Side-chain swaps in an antibody Fv against a MATH domain-containing protein from Mirini

Target sequence: MEFLDYTWILTSKDLVESNQTLRSLSFRADTHGNLNATWFLKLYPKGHEGAEEGFCPIYLMCEETNIYPLEVSYFFTLTNRNAPENIVAKDTNVFEAGRGWGTQKLIELPRVLNPENGFLQRGRIYIKTELSYTLQKQTKWPVRPTAT

Starting heavy (HC) and light (LC) chains, each numbered sequentially: VH: DVQLQESGPSLVKPSQTLSLTCSVTGDSFDSDFVSWIRKFPGNRLEYMGYVLDRGKTYYNPSLKSRISITRDTSKNQYYLDLNSVTTEDTATYYCANLAGDYWGQGTLVTVSA VL: DIVLTQSPATLSVTPGNSVSLSCRASQSVRSGLHWYQQKSHESPRLLIKAASQSVSGIPSRFSGSGSGTDFTLSINSVETEDFGMYFCQQPSSLPRTFGGGTKLEIK

Co-folded model of the target and the binder:
Amino acid sequence: MEFLDYTWILTSKDLVESNQTLRSLSFRADTHGNLNATWFLKLYPKGHEGAEEGFCPIYLMCEETNIYPLEVSYFFTLTNRNAPENIVAKDTNVFEAGRGWGTQKLIELPRVLNPENGFLQRGRIYIKTELSYTLQKQTKWPVRPTAT
Amino acid sequence: DVQLQESGPSLVKPSQTLSLTCSVTGDSFDSDFVSWIRKFPGNRLEYMGYVLDRGKTYYNPSLKSRISITRDTSKNQYYLDLNSVTTEDTATYYCANLAGDYWGQGTLVTVSA
Amino acid sequence: DIVLTQSPATLSVTPGNSVSLSCRASQSVRSGLHWYQQKSHESPRLLIKAASQSVSGIPSRFSGSGSGTDFTLSINSVETEDFGMYFCQQPSSLPRTFGGGTKLEIK
Repeated sequence: MEFLDYTWILTSKDLVESNQTLRSLSFRADTHGNLNATWFLKLYPKGHEGAEEGFCPIYLMCEETNIYPLEVSYFFTLTNRNAPENIVAKDTNVFEAGRGWGTQKLIELPRVLNPENGFLQRGRIYIKTELSYTLQKQTKWPVRPTAT
Repeated sequence: DVQLQESGPSLVKPSQTLSLTCSVTGDSFDSDFVSWIRKFPGNRLEYMGYVLDRGKTYYNPSLKSRISITRDTSKNQYYLDLNSVTTEDTATYYCANLAGDYWGQGTLVTVSA
Repeated sequence: DIVLTQSPATLSVTPGNSVSLSCRASQSVRSGLHWYQQKSHESPRLLIKAASQSVSGIPSRFSGSGSGTDFTLSINSVETEDFGMYFCQQPSSLPRTFGGGTKLEIK
């Protein structure tokens, strides 16, 4: 089982003033010989069609992978100054390159922008993403790709 | 609800460059990764290549260095250029998202003198 | 390149009967195999992903099975709208490749 975490740091300005989606830097786990996958986060500061009003949807995107199907358990944590007040969303889904999965209810913009609620820390918002995966093995098949 | 649509010439002369545009409409993370696929006469499908959301590309080696896939993020458009075409490049050309959920209608391109 | 071999090339069936379509890979793709339908004058439509996973909006009469090198698409009680071409496709190894297709036609 492989683990990866990544923290995306945003300002309140990023959330309020962006008219387009926000993309994190790409990140990858150096898995020792098994999985080689590249990820990024995508956030909609203004929402998207079908999203709940007042929320900023966030998605874990698979940019590249050498293994398919790739089943990943992921956690998004919106960090609060007071740890029990962290907001967590979690799920498990199958990824391939170009596939994203996420949540529409992690970041409620009015709540996050109010400094009294504890999510703004020195003008910044911290979104921690944790990934873990388990390869689905076939007893007769290789666990890594043989592609050229 | 994502929609893709191919556009470009339906007739191209041998040795010229085939240039097609894929226009993507709809608000989705699903459409940032675009691939080009073609279907030859006789129902054979070939995966030509794709472009990632930051412009990195993968091309089928069968197309060697003749293929180029690019994007214009401001227009949400993706471009296929295939150089030095021959009659063997006559096919219906499709754009699709990389995961394969959304396909354009396809456009027939005939390469003929 | 991973070669996907589909059989039979043509399958004639009376509506209401069930059929199975075969796809064999030249090397293991684990469960990384998609099935597409393409009717005349239409774009391909994703039916089954990752060998056996359902796709939203696809009738339940379509199901997939297999892993490694041998895969099957099953259609229970074929309907008249099901006639057309069926392709398997592997996304696991570059270049991505398609099978040669099976034509499903009315008997």

Every structure and binding effect described here is computed, and none is measured.

1. Q: What does LC R96→Q, in CDR-L3, do to the starting design? A: The modelled interface deteriorates sharply. The arginine only grazes target E96 and A97, yet with glutamine the Fv cannot be placed confidently on the target. A positive charge near that glutamate may matter more than the sparse contact suggests. The starting design remains the current lead.

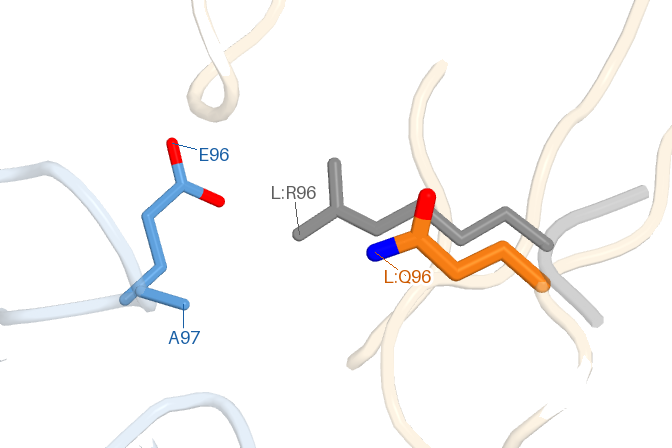
LC R96→Q beside target E96 and A97, with the old side chain gray, the new one orange and target residues blue. Only one of the repeated predictions is pictured each time, with dashes for its possible hydrogen bonds; some don't hold up in repeat predictions, and the text doesn't count them.

2. Q: What follows from LC S28→F, in CDR-L1? A: This design is far inferior by the score and is dropped. The serine has no lasting contact with the target, and the phenylalanine variant has no reliable modelled position. The contacts do not explain the loss.

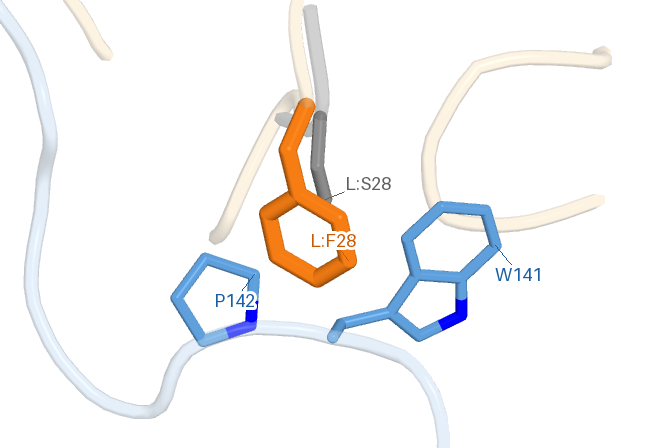
LC S28→F, laid onto the earlier design's pose, with target W141 and P142.

3. Q: How does HC D101→R, in CDR-H3, fare? A: The modelled interface deteriorates greatly, and the aspartate stays. It forms a salt bridge with target R99, whereas the arginine variant yields no dependable pose. Reversing the charge probably turns an attraction into a repulsion.

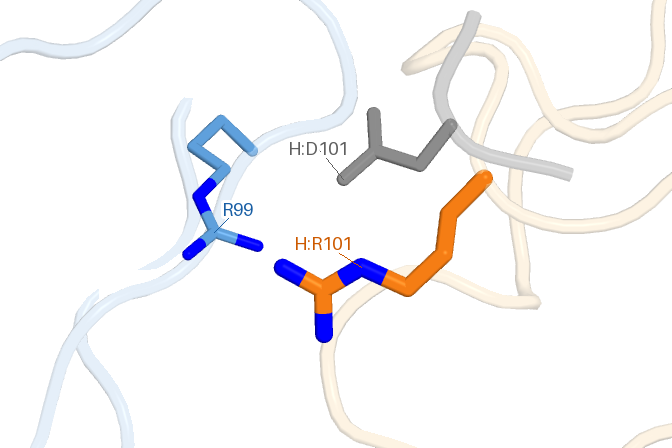
HC D101→R with target R99.

4. Q: What happens with HC Y58→H, in CDR-H2? A: The modelled interface improves. Tyrosine makes no consistent contact, but histidine hydrogen-bonds to target E64. The smaller ring presumably places a donor where the carboxylate can reach it. This design becomes the current lead.

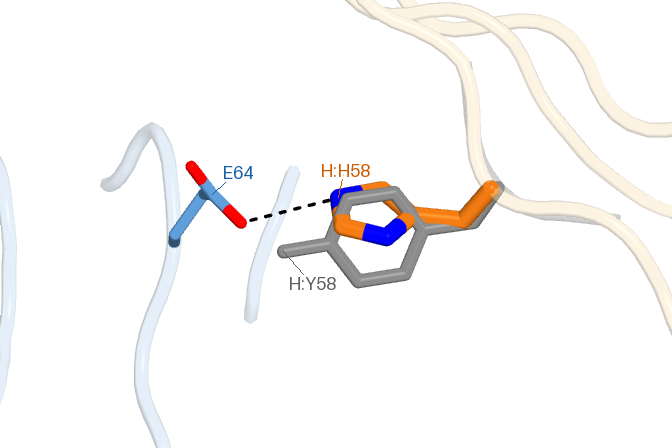
HC Y58→H with target E64.

5. Q: What is the effect of HC D53→F, also in CDR-H2? A: The result is inferior by the score, so D53 is kept. The aspartate pairs with target R23 and rests against target F40, though it lies near the negative target E63. Phenylalanine removes that possible repulsion but merely leans on R23. HC D32 picks up a salt bridge to R23, among other nearby shifts, which apparently does not make up for the original pairing.

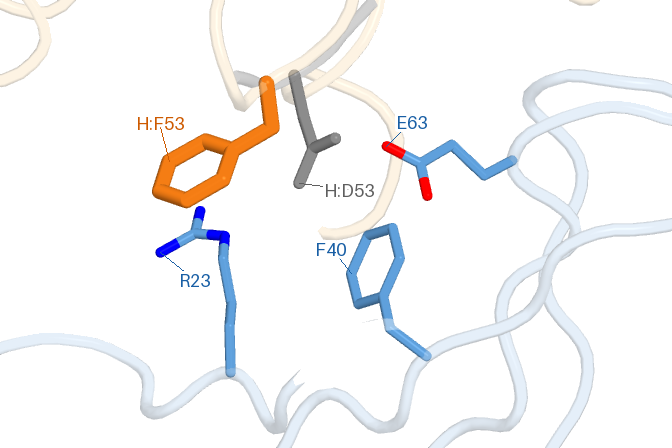
HC D53→F with target R23, F40 and E63.

6. Q: What comes of HC D27→R, in CDR-H1? A: The modelled interface holds level, and the swap is not adopted. Aspartate brushes target T21, K42 and Y44, while arginine brushes target Y44 and H48. Such loose contact may be why either charge is tolerated, in contrast to step 3.

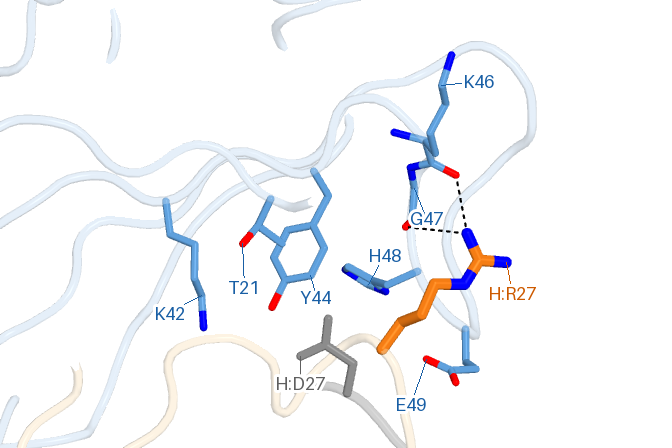
HC D27→R with target residues including T21, K42, Y44 and H48.

7. Q: How does HC F33→M, in CDR-H1, compare with the current lead? A: The two are about equal by the score, and F33 stays. Phenylalanine lies against target F40, E63 and G98, and methionine keeps the contacts with F40 and G98. Meanwhile, HC S28 gains a backbone hydrogen bond to target Y44, and HC L98 meets target G98. A long, flexible, nonpolar side chain seems able to stand in for the ring.

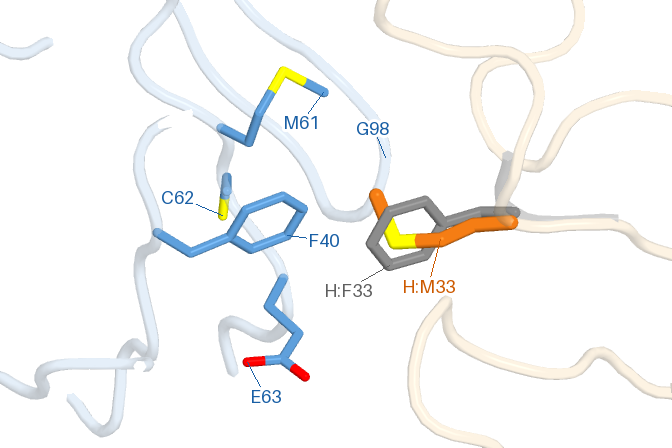
HC F33→M with target F40, M61, C62, E63 and G98.

8. Q: What about its neighbour, with HC D32→Y? A: The modelled interface deteriorates, and the swap is set aside. Aspartate forms a salt bridge with target K42, while tyrosine only rests against that lysine. As in step 5, an aromatic contact appears to be a poor trade for a charge pair.

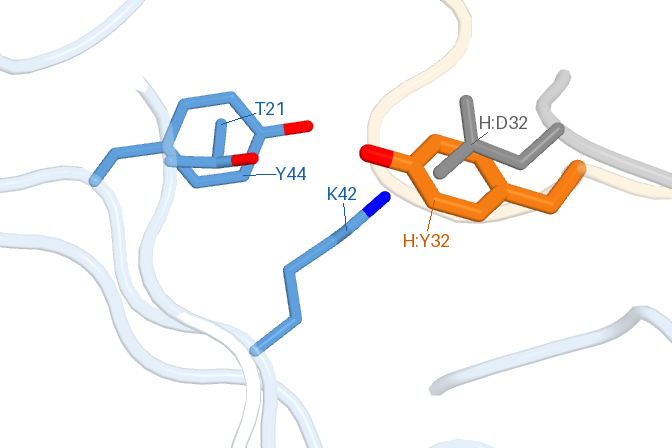
HC D32→Y with target T21, K42 and Y44.

9. Q: Where does LC S92→P, in CDR-L3, leave the design? A: It is essentially unchanged by the score, so the current lead stands. Serine skims target N66 and Y68, and proline sits more closely against Y68. Proline often pairs well with aromatic rings, but here the added contact brings no clear predicted benefit.

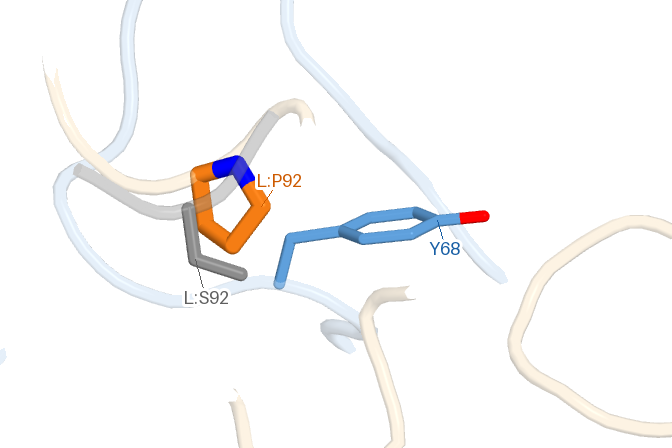
LC S92→P with target Y68.

10. Q: What does HC L52→P do in CDR-H2? A: The modelled interface deteriorates severely, and the swap is discarded. Leucine lies against target E64, whereas proline has no stable contact. HC K56 also loses its salt bridge to E64, and new contacts from HC R54 to target S24 and from LC R30 to target Q136 do not compensate. Proline restricts the backbone and lacks an amide hydrogen, so it may distort the loop.

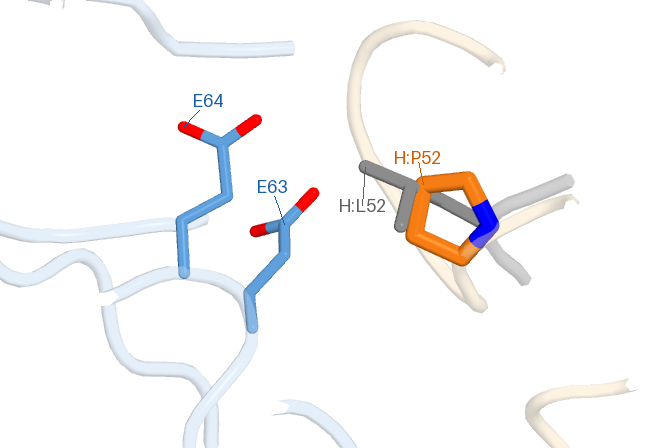
HC L52→P with target E63 and E64.

11. Q: And HC L52→N, at the same position? A: This design is superior by the score and becomes the current lead, now carrying HC Y58→H/L52→N. Asparagine only lightly touches target E63 and E64, so leucine's close contact with E64 is dispensable. Farther away, HC A99 gains a backbone hydrogen bond to target R99, and LC R96 forms a salt bridge with target E96. A small polar residue may suit these acidic surroundings without constraining the loop as proline would.

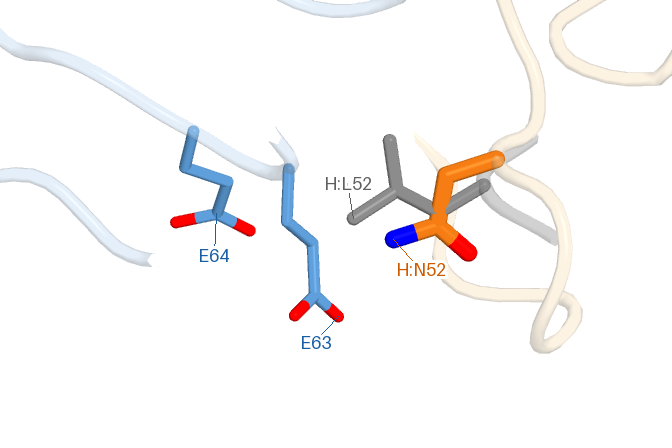
HC L52→N with target E63 and E64.

12. Q: How does LC R30→L, in CDR-L1, turn out? A: The modelled interface deteriorates, so the arginine remains. In the current lead it hydrogen-bonds to the backbone of target Q136 and to target Q138, against which it also lies. Leucine, shorter and without side-chain donors, only grazes target Y68, P69 and Q136. HC D30 gains a salt bridge to target R99, but HC F29 loses its packing against target Y44. The lost polar reach is a likely cause of the decline.

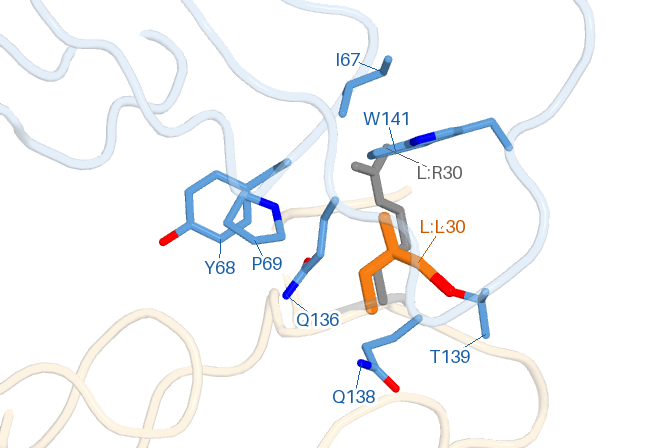
LC R30→L with target residues including Y68, P69, Q136 and Q138.

13. Q: What results from LC Q53→M, in CDR-L2? A: The score shows no real difference, and glutamine is retained. Both side chains rest against target V94, which suggests that length counts for more here than polarity. Salt bridges appear from HC D30 to target R99 and from HC R54 to target E63, while the HC A99 backbone bond to target R99 disappears.

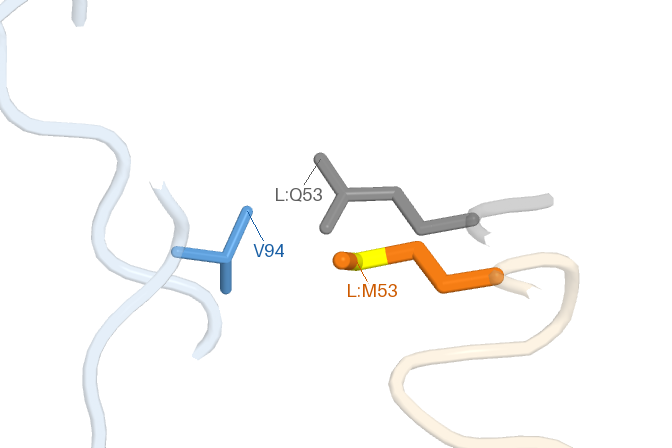
LC Q53→M with target V94.

14. Q: Back in CDR-H1, what does HC F33→L bring? A: The design is far inferior by the score and goes no further. Of the ring's contacts with target F40, E63 and G98, leucine keeps only G98. HC D30 and D32 gain backbone bonds to target G100 and G98, respectively, but HC F29 shifts toward target H48, losing its bond to target Y44 and its contacts with target M61 and G100. Unlike methionine, branched leucine may lack the reach to meet F40 and keep the loop seated.

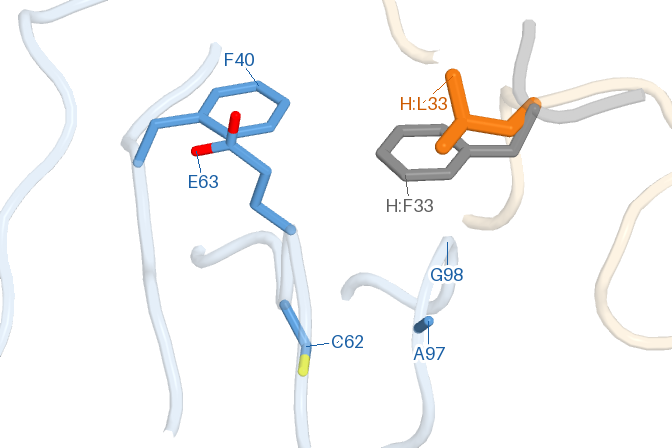
HC F33→L with target F40, C62, E63, A97 and G98.

15. Q: What happens in the same loop with HC F29→V? A: The modelled interface improves, giving a new current lead. Valine keeps phenylalanine's contacts with target Y44, Y59, M61 and G100 and its backbone hydrogen bond to target K42, though not the one to Y44. Next door, HC D30 now lies against target R99, forms a salt bridge with it and hydrogen-bonds to the backbone of target G100. The two interactions gained in step 11 are lost. The smaller side chain may let the loop settle closer while still covering this largely nonpolar patch.

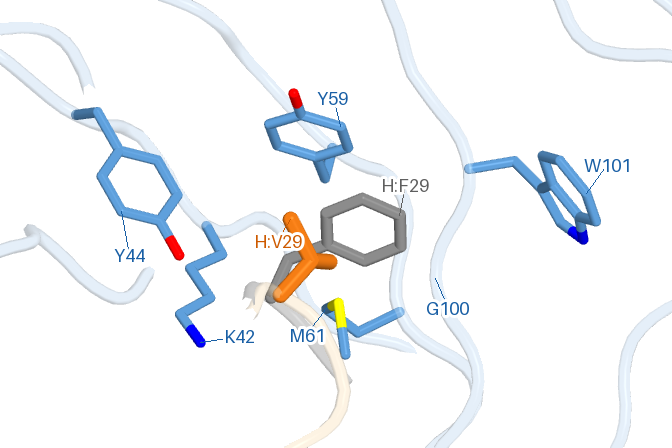
HC F29→V with target K42, Y44, Y59, M61, G100 and W101.

16. Q: How does HC F33→W perform in this background? A: It is inferior by the score and is not kept. Tryptophan touches the same target residues as phenylalanine: F40, E63, A97 and G98. However, HC V29 loses contact with target Y44, HC K56 no longer lies against target E64, and HC H58 loses its hydrogen bond to E64. The larger ring seems to fit at its neighbours' expense.

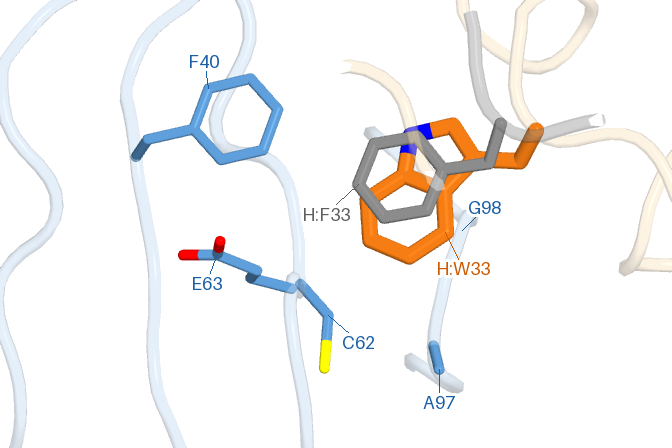
HC F33→W with target F40, C62, E63, A97 and G98.

17. Q: What does HC F33→Q do? A: The modelled interface deteriorates markedly, and phenylalanine stays. Glutamine leaves target F40 and A97 and only skims target C62, E63 and G98. HC L98 gains contact with target G98, but HC V29 loses target G100 and HC H58 loses its bond to target E64. Since glutamine is about as long as methionine, the site probably needs nonpolar character as well as reach.

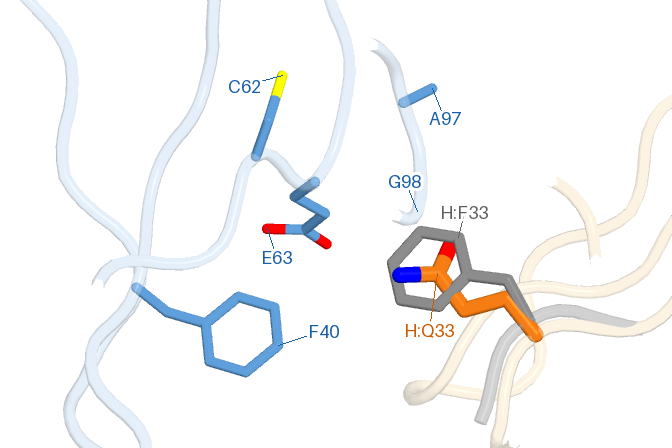
HC F33→Q with target F40, C62, E63, A97 and G98.

The best design overall comes from step 15 and carries HC Y58→H/L52→N/F29→V. It is far superior to the start by the score, and its interface is predicted with confidence.

Final sequences: VH: DVQLQESGPSLVKPSQTLSLTCSVTGDSVDSDFVSWIRKFPGNRLEYMGYVNDRGKTHYNPSLKSRISITRDTSKNQYYLDLNSVTTEDTATYYCANLAGDYWGQGTLVTVSA VL: DIVLTQSPATLSVTPGNSVSLSCRASQSVRSGLHWYQQKSHESPRLLIKAASQSVSGIPSRFSGSGSGTDFTLSINSVETEDFGMYFCQQPSSLPRTFGGGTKLEIK

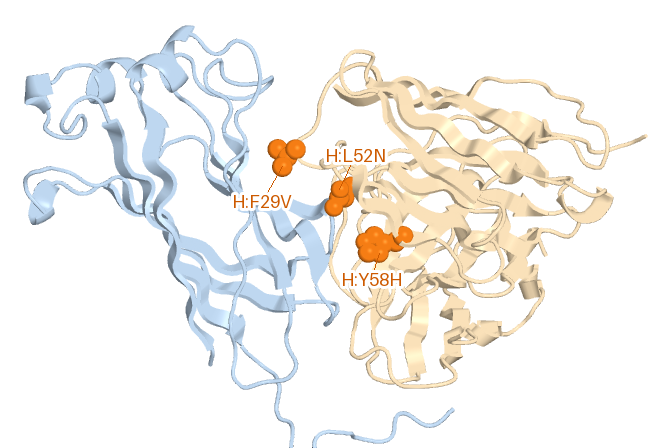
The final complex, with the target pale blue, the binder pale orange and the side chains that differ from the start as orange spheres.

What, then, does this target want from a binder? The predictions favor acidic partners for its basic residues: HC D32 for target K42, HC D53 for target R23, and HC D101, joined by HC D30, for target R99. On the acidic side, they favor HC K56 and H58 as partners for target E64, with a small polar asparagine nearby at HC 52.

Two nonpolar contacts complete the modelled core. Valine is preferred to phenylalanine at HC 29, against target Y44, Y59, M61 and G100. HC 33 needs a nonpolar side chain that reaches target F40 and G98 without crowding its neighbours, which phenylalanine does and methionine matched in an earlier lead. On the light chain, the predictions favor keeping R30 and R96, although their modelled contacts vary between designs.

The swaps to avoid, by these predictions, are aromatics at HC 32 and 53, charge reversal at HC 101, proline at HC 52, and leucine, glutamine or tryptophan at HC 33. HC 27, LC 53 and LC 92 each tolerate the one swap tried, but phenylalanine at LC 28 shows that a position without steady contacts is not necessarily free to change.